Researcher: The antibody Fv covers a patch of strands and adjoining loops on a STAS domain-containing protein from Aliamphritea, where charged side chains surround a valine and a tyrosine.

The target sequence is MAPFSCKPEAPDTLLLSGDLIFATAEHARQVTEARLAERTGRVVMDFSEISRVDSSALAFWLSCQRLAERNSLSLEAYNFPDEMVQMAELVGLSSSRIWK

The starting Fv is VH: DVQLQESGPSLVKPSQTLSLTCSVTGDSITSGHWSWIRKFPGNRLEYMGYVDSNGGTYYNPSLKSRISITRDTSKNQYYLDLNSVTTEDTATYYCANRSHRYWGQGTLVTVSA VL: DIVLTQSPATLSVTPGNSVSLSCRASQSVGRNLHWYQQKSHESPRLLIKYTDFLESGIPSRFSGSGSGTDFTLSINSVETEDFGMYFCQQRQKKPQTFGGGTKLEIK

In silico complex, binder last:
Amino acid sequence: MAPFSCKPEAPDTLLLSGDLIFATAEHARQVTEARLAERTGRVVMDFSEISRVDSSALAFWLSCQRLAERNSLSLEAYNFPDEMVQMAELVGLSSSRIWK
Amino acid sequence: DVQLQESGPSLVKPSQTLSLTCSVTGDSITSGHWSWIRKFPGNRLEYMGYVDSNGGTYYNPSLKSRISITRDTSKNQYYLDLNSVTTEDTATYYCANRSHRYWGQGTLVTVSA
Amino acid sequence: DIVLTQSPATLSVTPGNSVSLSCRASQSVGRNLHWYQQKSHESPRLLIKYTDFLESGIPSRFSGSGSGTDFTLSINSVETEDFGMYFCQQRQKKPQTFGGGTKLEIK
Repeated sequence: MAPFSCKPEAPDTLLLSGDLIFATAEHARQVTEARLAERTGRVVMDFSEISRVDSSALAFWLSCQRLAERNSLSLEAYNFPDEMVQMAELVGLSSSRIWK
Repeated sequence: DVQLQESGPSLVKPSQTLSLTCSVTGDSITSGHWSWIRKFPGNRLEYMGYVDSNGGTYYNPSLKSRISITRDTSKNQYYLDLNSVTTEDTATYYCANRSHRYWGQGTLVTVSA
Repeated sequence: DIVLTQSPATLSVTPGNSVSLSCRASQSVGRNLHWYQQKSHESPRLLIKYTDFLESGIPSRFSGSGSGTDFTLSINSVETEDFGMYFCQQRQKKPQTFGGGTKLEIK
């Protein structure tokens, strides 16, 4: 299991790495939401270094989006793992506005 | 703070295996994804593949299973093996993290009889 | 694979003037388009990520724009250290691909 990490890469990018699965999801949510709370405007959420995902990754992303809506942040997510995209499509989430 | 350095032979004969090492300092190779990229004569860049935080791999289909990327976490190194090389594999080989923010210096490998 | 076509192949400019470099994708890459500079005997250097986000430490005279299939790197008031090769890269669909490059040279 690779530990989750959320690293700021100035100016407006959060680089996500490690596993985003049931065992890591609550920690991932806590550290990522703390990073988002420090920001305004546009924020890139870069998933390119996320390795393993399960359905917890969907919940993680939706939680980030709900925080962004409350705080008027504009999140731009890039490089979702293929499995995460496939899961979102399977449950009908990929067509929703919050998924983008 | 993160530094990558390629090492290995500069000359490889056709049909042999090209083997390179990337040594990483300033970050653990278990934290993120680590890539190989090559630049051919004439400035064409090709993404070759990566190893992930769990040791899983992705390979560019153009390399048709000739490629293997492995790692040794105790040495904080990852490796490229490219089998059955031809002169068309002559290139400068770079290691880089997957976000491509950090690159090694590059090493020229010539494939020649 | 997604083909990225950069134009012009070579661009000659007098320092102080502004330039724009083009990158066109064979199919949409959304905004997942990145720009690199490579000077002689150096490794590539990331300039701009995700169309228009300037990388840390890159001068503000560099900017990016575009979406989908058509992208531009702009350099306002070119300086002598800016000469070299410029490559675009897409990361939307595997395999990631690079453009053929534009050489920026002194006029």

Modeller: All structures and binding effects here are inferred by computation, not observed. Numbering runs sequentially along each chain, without an antibody scheme. Light-chain CDR-L2 lies across target Val44 and Tyr78, while the heavy chain meets the loop around target Ser48 and Glu49.

Researcher: In the first trial, do heavy-chain His33Asp and Asn54Ile weaken or strengthen binding?

Modeller: They weaken predicted binding greatly. His33, in CDR-H1, hydrogen-bonds to the target's Ser48 backbone and rests against its Glu49; Asn54, in CDR-H2, hydrogen-bonds to target Asp19. The variant has no reliable placement. Aspartate may repel Glu49, and isoleucine's side chain cannot hydrogen-bond.

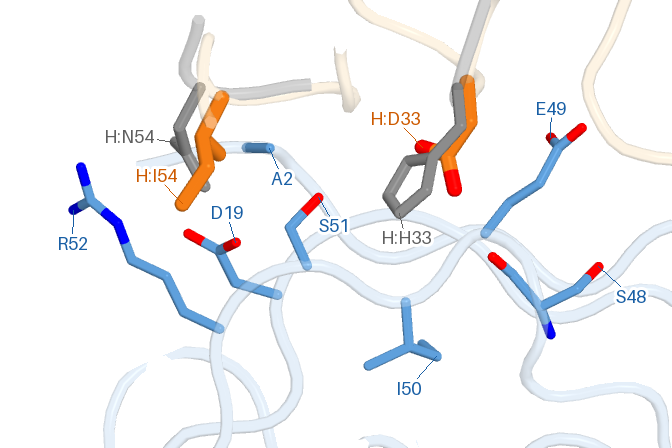
Heavy-chain His33Asp and Asn54Ile overlaid on the earlier pose near Asp19, Ser48 and Glu49, with old side chains gray, new ones orange and target residues blue. In every panel, a dashed line is a polar contact in that particular model; some don't hold up in repeat predictions, and the text doesn't count them.

Researcher: Do heavy-chain Arg101Ile and light-chain Tyr50Phe make this a weaker binder?

Modeller: No, a stronger one by prediction, and it becomes the incumbent, our best so far. In CDR-H3, Ile101 settles against target Glu9, which arginine only grazed. In CDR-L2, Phe50 gives up tyrosine's hydrogen bonds to target Asp46 and Asn79 but lies against Val44, Asp46 and Tyr78. Light-chain Arg91 loses its salt bridge to Asp46, so close fit may outweigh polar bonds here.

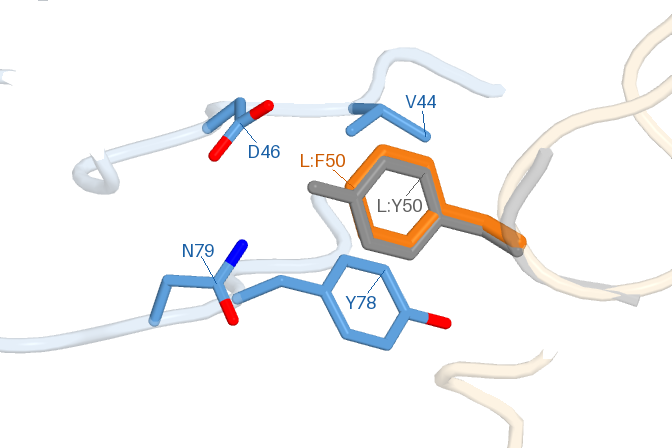
Light-chain Tyr50Phe with target Val44, Asp46, Tyr78 and Asn79.

Researcher: Which direction does binding move with heavy-chain Ser31Val and light-chain Phe53Trp?

Modeller: Downward, in the prediction. Val31, in CDR-H1, remains peripheral, as serine was. Trp53, in CDR-L2, keeps target Asp12, Arg42 and Val44 but trades Glu76 for Pro11. The larger ring may fit less well, though the mutations aren't separated.

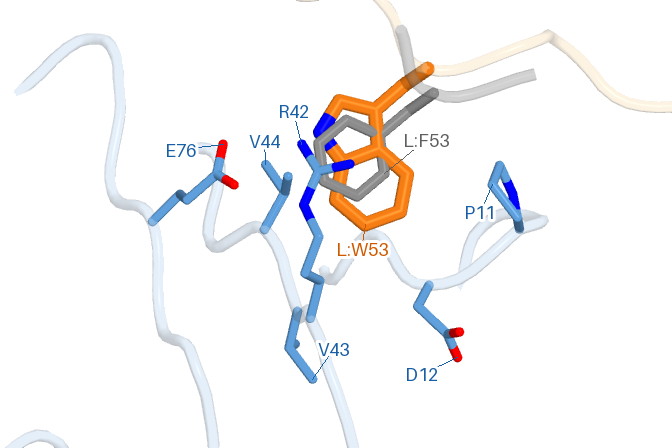
Light-chain Phe53Trp with target Pro11, Asp12, Arg42, Val44 and Glu76.

Researcher: How does heavy-chain His100Ser with light-chain Gly30Ile and Glu55Met rank against the incumbent?

Modeller: Above it in predicted binding, so all three carry forward. Met55, in CDR-L2, nestles against target Glu9 and Ala10, replacing a scarcely engaged glutamate and plausibly easing repulsion. Heavy-chain Ser99 gains a hydrogen bond to Glu9, and light-chain Lys49 a salt bridge. Ile30, in CDR-L1, just brushes target Tyr78, and neither residue at heavy-chain position 100 makes lasting contact.

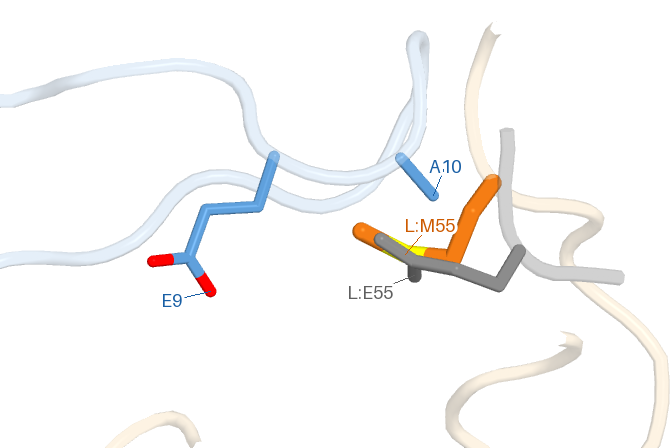
Light-chain Glu55Met with target Glu9 and Ala10.

Researcher: Are light-chain Phe50Leu and Phe53Leu bad news for binding?

Modeller: Yes, predicted binding suffers badly. Together the rings cover target Thr13 and Val44, with Phe50 also reaching Tyr78 and Phe53 reaching Arg42. With leucines, no dependable pose emerges, suggesting that hydrophobicity alone cannot replace broad, flat side chains.

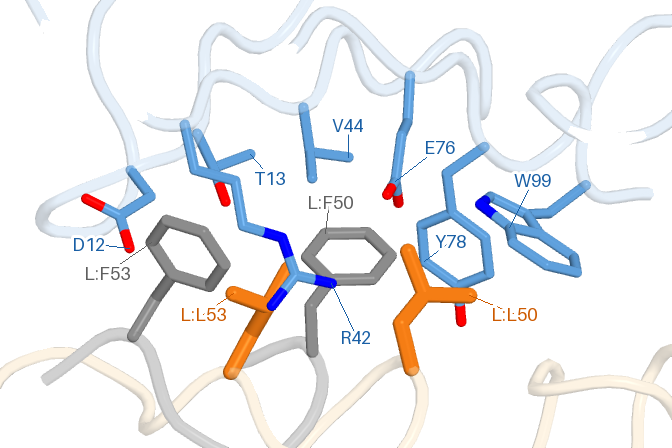
Light-chain Phe50Leu and Phe53Leu with target Thr13, Arg42, Val44 and Tyr78.

Researcher: Do heavy-chain Ser99Arg and light-chain Leu54Gln strengthen or weaken binding?

Modeller: They weaken it, as modelled. Arg99, in CDR-H3, replaces serine's hydrogen bond to target Glu9 with salt bridges to Glu9 and Glu49, while position 54 stays marginal. However, light-chain Met55 loses target Glu9 and Ala10, and light-chain Phe50 loses Thr13. Arginine's bulk may disturb its neighbours despite the complementary charge.

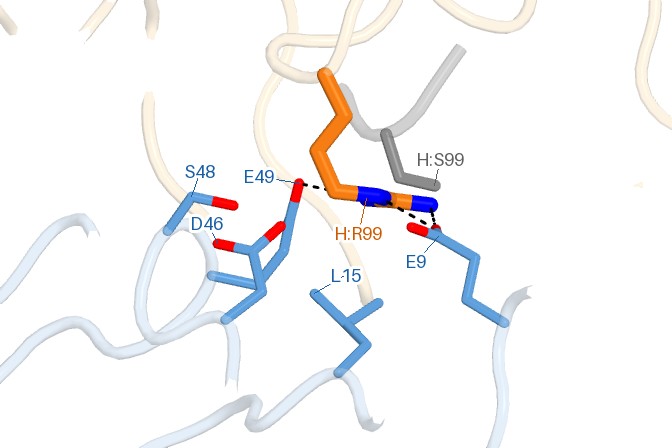
Heavy-chain Ser99Arg with target Glu9, Leu15 and Glu49.

Researcher: Do light-chain Ile30Gly and Asp52Asn give a weaker binder?

Modeller: Yes, a much weaker one is predicted. Asp52, in CDR-L2, forms a salt bridge with target Arg42, which neutral asparagine reduces to a hydrogen bond. Gly30 loses the slight touch on target Tyr78, and light-chain Asn32 also leaves that ring. Either change could contribute.

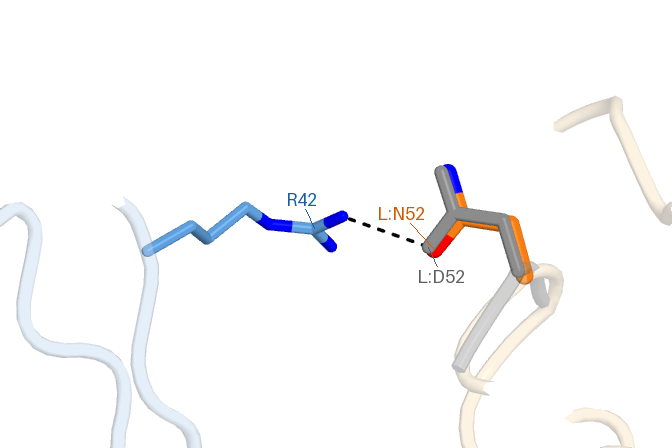
Light-chain Asp52Asn with target Arg42.

Researcher: Where does binding go with light-chain Phe50Tyr and Phe53Tyr?

Modeller: Steeply downward, in the prediction. The phenylalanines sit over target Val44, whereas the double tyrosine variant cannot be placed with confidence. The starting design accommodates Tyr50, so the trouble may be a hydroxyl at 53, or both hydroxyls together.

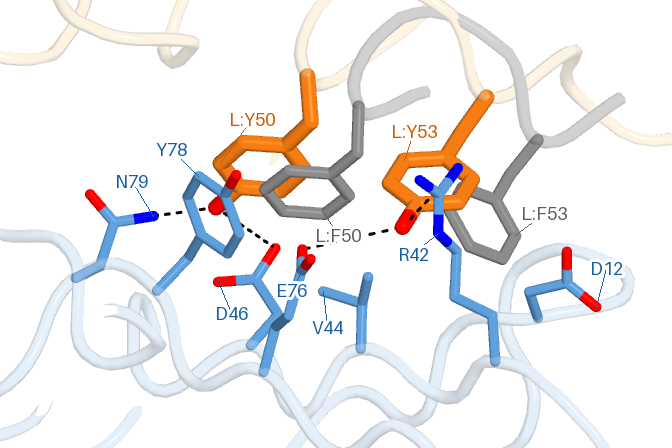
Light-chain Phe50Tyr and Phe53Tyr with target Arg42, Val44, Asp46 and Tyr78.

Researcher: How does heavy-chain Ile101Ala with light-chain Ile30Asp compare with the incumbent?

Modeller: About level in predicted binding, so the incumbent stays. Ala101 retains only a faint contact with target Glu9, while Asp30 meets target Tyr78 more closely than isoleucine does. The effects may cancel, or both may be small.

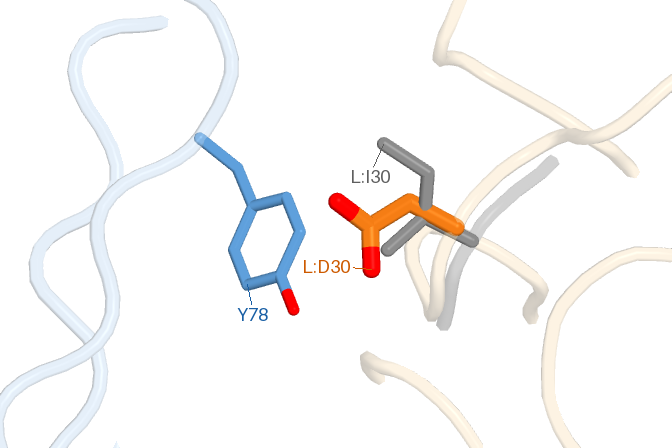
Light-chain Ile30Asp with target Tyr78.

Researcher: Are light-chain Ile30Ala and Phe50Met bad news?

Modeller: Yes, computed binding suffers heavily. Ala30 no longer reaches target Tyr78. Met50 keeps target Val44 and Tyr78 but loses Thr13 and Asp46, and light-chain Met55 slips off target Ala10. A narrow, flexible chain probably fills this space less well than a ring.

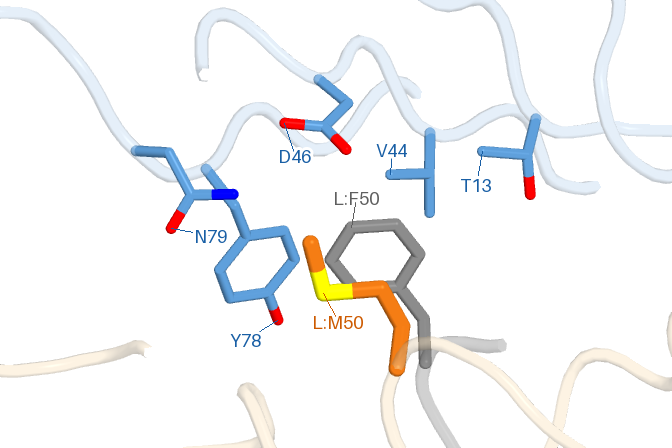
Light-chain Phe50Met with target Thr13, Val44, Asp46 and Tyr78.

Researcher: Do heavy-chain Asn54Gln and light-chain Ile30Phe weaken or strengthen binding?

Modeller: They strengthen predicted binding, giving a new incumbent. Phe30 lies against target Tyr78 and Lys100, where isoleucine only skimmed Tyr78. Gln54 gives up target Asp19 and Arg52 and merely grazes Ala2. The added ring contact is the likelier explanation, though it isn't isolated.

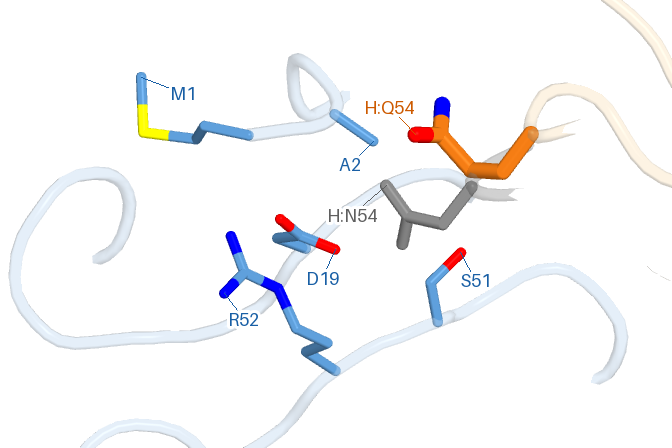
Heavy-chain Asn54Gln with target Ala2, Asp19 and Arg52.

Researcher: Do heavy-chain Arg98Ile and light-chain Phe30Tyr make the binder weaker?

Modeller: Yes, weaker by prediction. Ile98, in CDR-H3, touches target Ser48 and Glu49 but cannot keep arginine's hydrogen bond to the Ser48 backbone. Tyr30 holds target Lys100 but loses Tyr78. New hydrogen bonds from heavy-chain His33 and Ser53 apparently don't compensate.

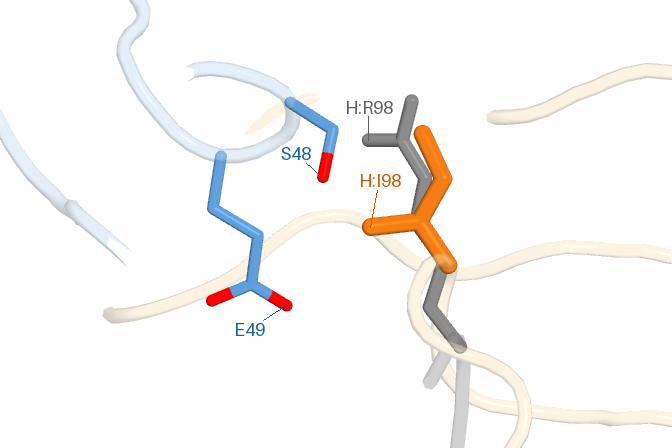
Heavy-chain Arg98Ile with target Ser48 and Glu49.

Researcher: Which way does binding move with heavy-chain Ser99His and light-chain Phe30Met?

Modeller: Downward, as computed. His99 exchanges the hydrogen bond to target Glu9 for bonds to Ser48 and Glu49, and light-chain Lys49 sits less snugly against Glu9. Met30 preserves phenylalanine's partners. As with arginine, a larger residue at 99 may unsettle the arrangement around Glu9.

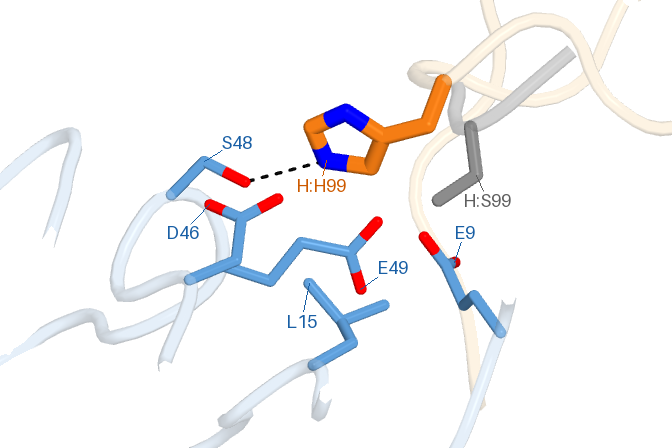
Heavy-chain Ser99His with target Glu9, Leu15, Ser48 and Glu49.

Researcher: Where do light-chain Phe50His and Phe53Glu rank against the incumbent?

Modeller: Far below it in predicted binding. The phenylalanines' cover of target Thr13 and Val44 gives way to an uncertain pose. Polar replacements probably suit the valine poorly, and glutamate could repel target Asp12.

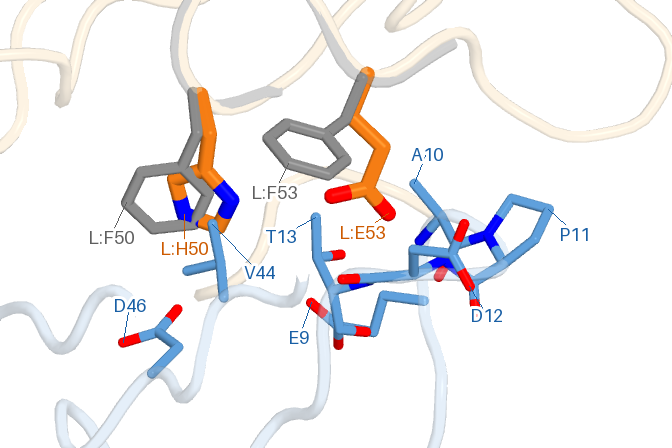
Light-chain Phe50His and Phe53Glu overlaid on the earlier pose, with target Asp12, Thr13, Val44 and Asp46.

Researcher: Are heavy-chain Ile101Leu and light-chain Met55Lys bad news for binding?

Modeller: Yes, predicted binding drops sharply. Leu101 maintains contact with target Glu9, but Lys55 leaves Glu9 and Ala10 and only brushes Pro11. Heavy-chain Arg98 also loses its bond to target Ser48. Position 55 seems to prefer an uncharged side chain, even beside an acid.

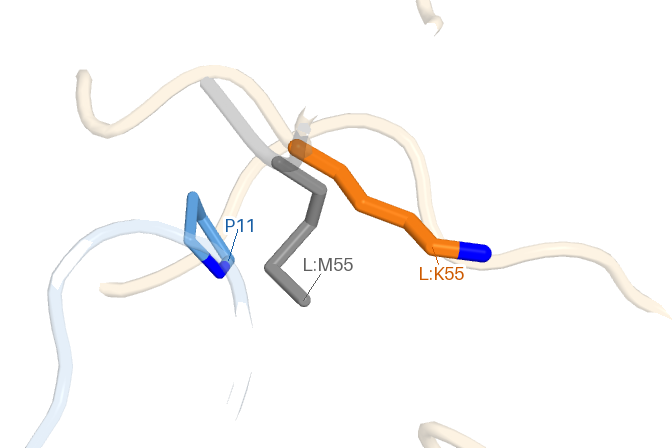
Light-chain Met55Lys near target Pro11, with the old binder overlaid on the new pose.

Researcher: Do light-chain Arg31Lys and Asp52Gln strengthen or weaken binding?

Modeller: They weaken modelled binding considerably. Lys31, in CDR-L1, keeps the backbone hydrogen bond to target Tyr78 but loses arginine's salt bridge to Glu76, while staying near the like-charged Arg42. Gln52 only hydrogen-bonds to Arg42. Losing both charge pairs plausibly explains the drop.

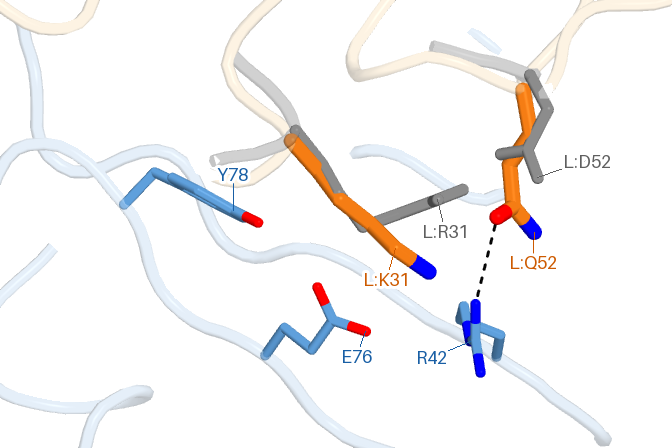
Light-chain Arg31Lys and Asp52Gln with target Arg42, Glu76 and Tyr78.

Researcher: Do light-chain Arg31Gly, Phe50Trp and Asp52Leu make a weaker binder?

Modeller: Yes, far weaker by prediction, with no trustworthy pose. Glycine and leucine cannot form the salt bridges to target Glu76 and Arg42, and tryptophan may crowd the space phenylalanine fills by Val44 and Tyr78. Their shares can't be separated.

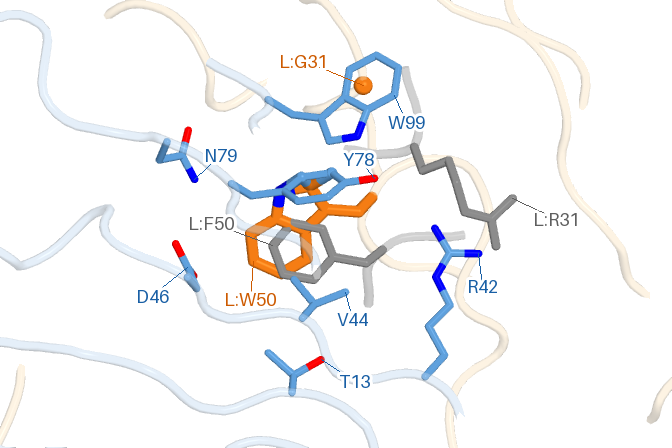
Light-chain Arg31Gly and Phe50Trp with target Arg42, Val44, Asp46 and Tyr78.

Researcher: Which design is best overall?

Modeller: The one with heavy-chain Asn54Gln, His100Ser and Arg101Ile and light-chain Gly30Phe, Tyr50Phe and Glu55Met. Its interface is confidently modelled, and its predicted binding far exceeds the starting design's.

Its sequence is VH: DVQLQESGPSLVKPSQTLSLTCSVTGDSITSGHWSWIRKFPGNRLEYMGYVDSQGGTYYNPSLKSRISITRDTSKNQYYLDLNSVTTEDTATYYCANRSSIYWGQGTLVTVSA VL: DIVLTQSPATLSVTPGNSVSLSCRASQSVFRNLHWYQQKSHESPRLLIKFTDFLMSGIPSRFSGSGSGTDFTLSINSVETEDFGMYFCQQRQKKPQTFGGGTKLEIK

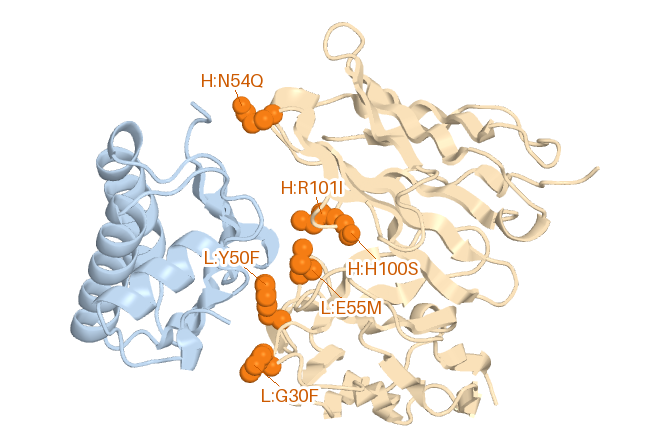
The final complex, with the target pale blue, the binder pale orange and side chains that differ from the start as orange spheres.

Researcher: What does this target want from a binder?

Modeller: The predictions favor light-chain Phe50 and Phe53 over target Thr13 and Val44, and light-chain Phe30 against target Tyr78 and Lys100. Beside these rings, they favor light-chain Asp52 paired with target Arg42 and light-chain Arg31 with target Glu76. Around target Glu9, they favor light-chain Lys49 for charge, a small hydrogen-bonding heavy-chain Ser99, and nonpolar contact from light-chain Met55 and heavy-chain Ile101. Heavy-chain Arg98 and His33 hold the target's Ser48 and Glu49 loop.

Since every trial combines mutations, individual preferences remain inferences. The predictions argue against resizing the central rings or making both polar, neutralizing light-chain position 52, charging light-chain position 55, and enlarging heavy-chain position 99, even when that adds salt bridges.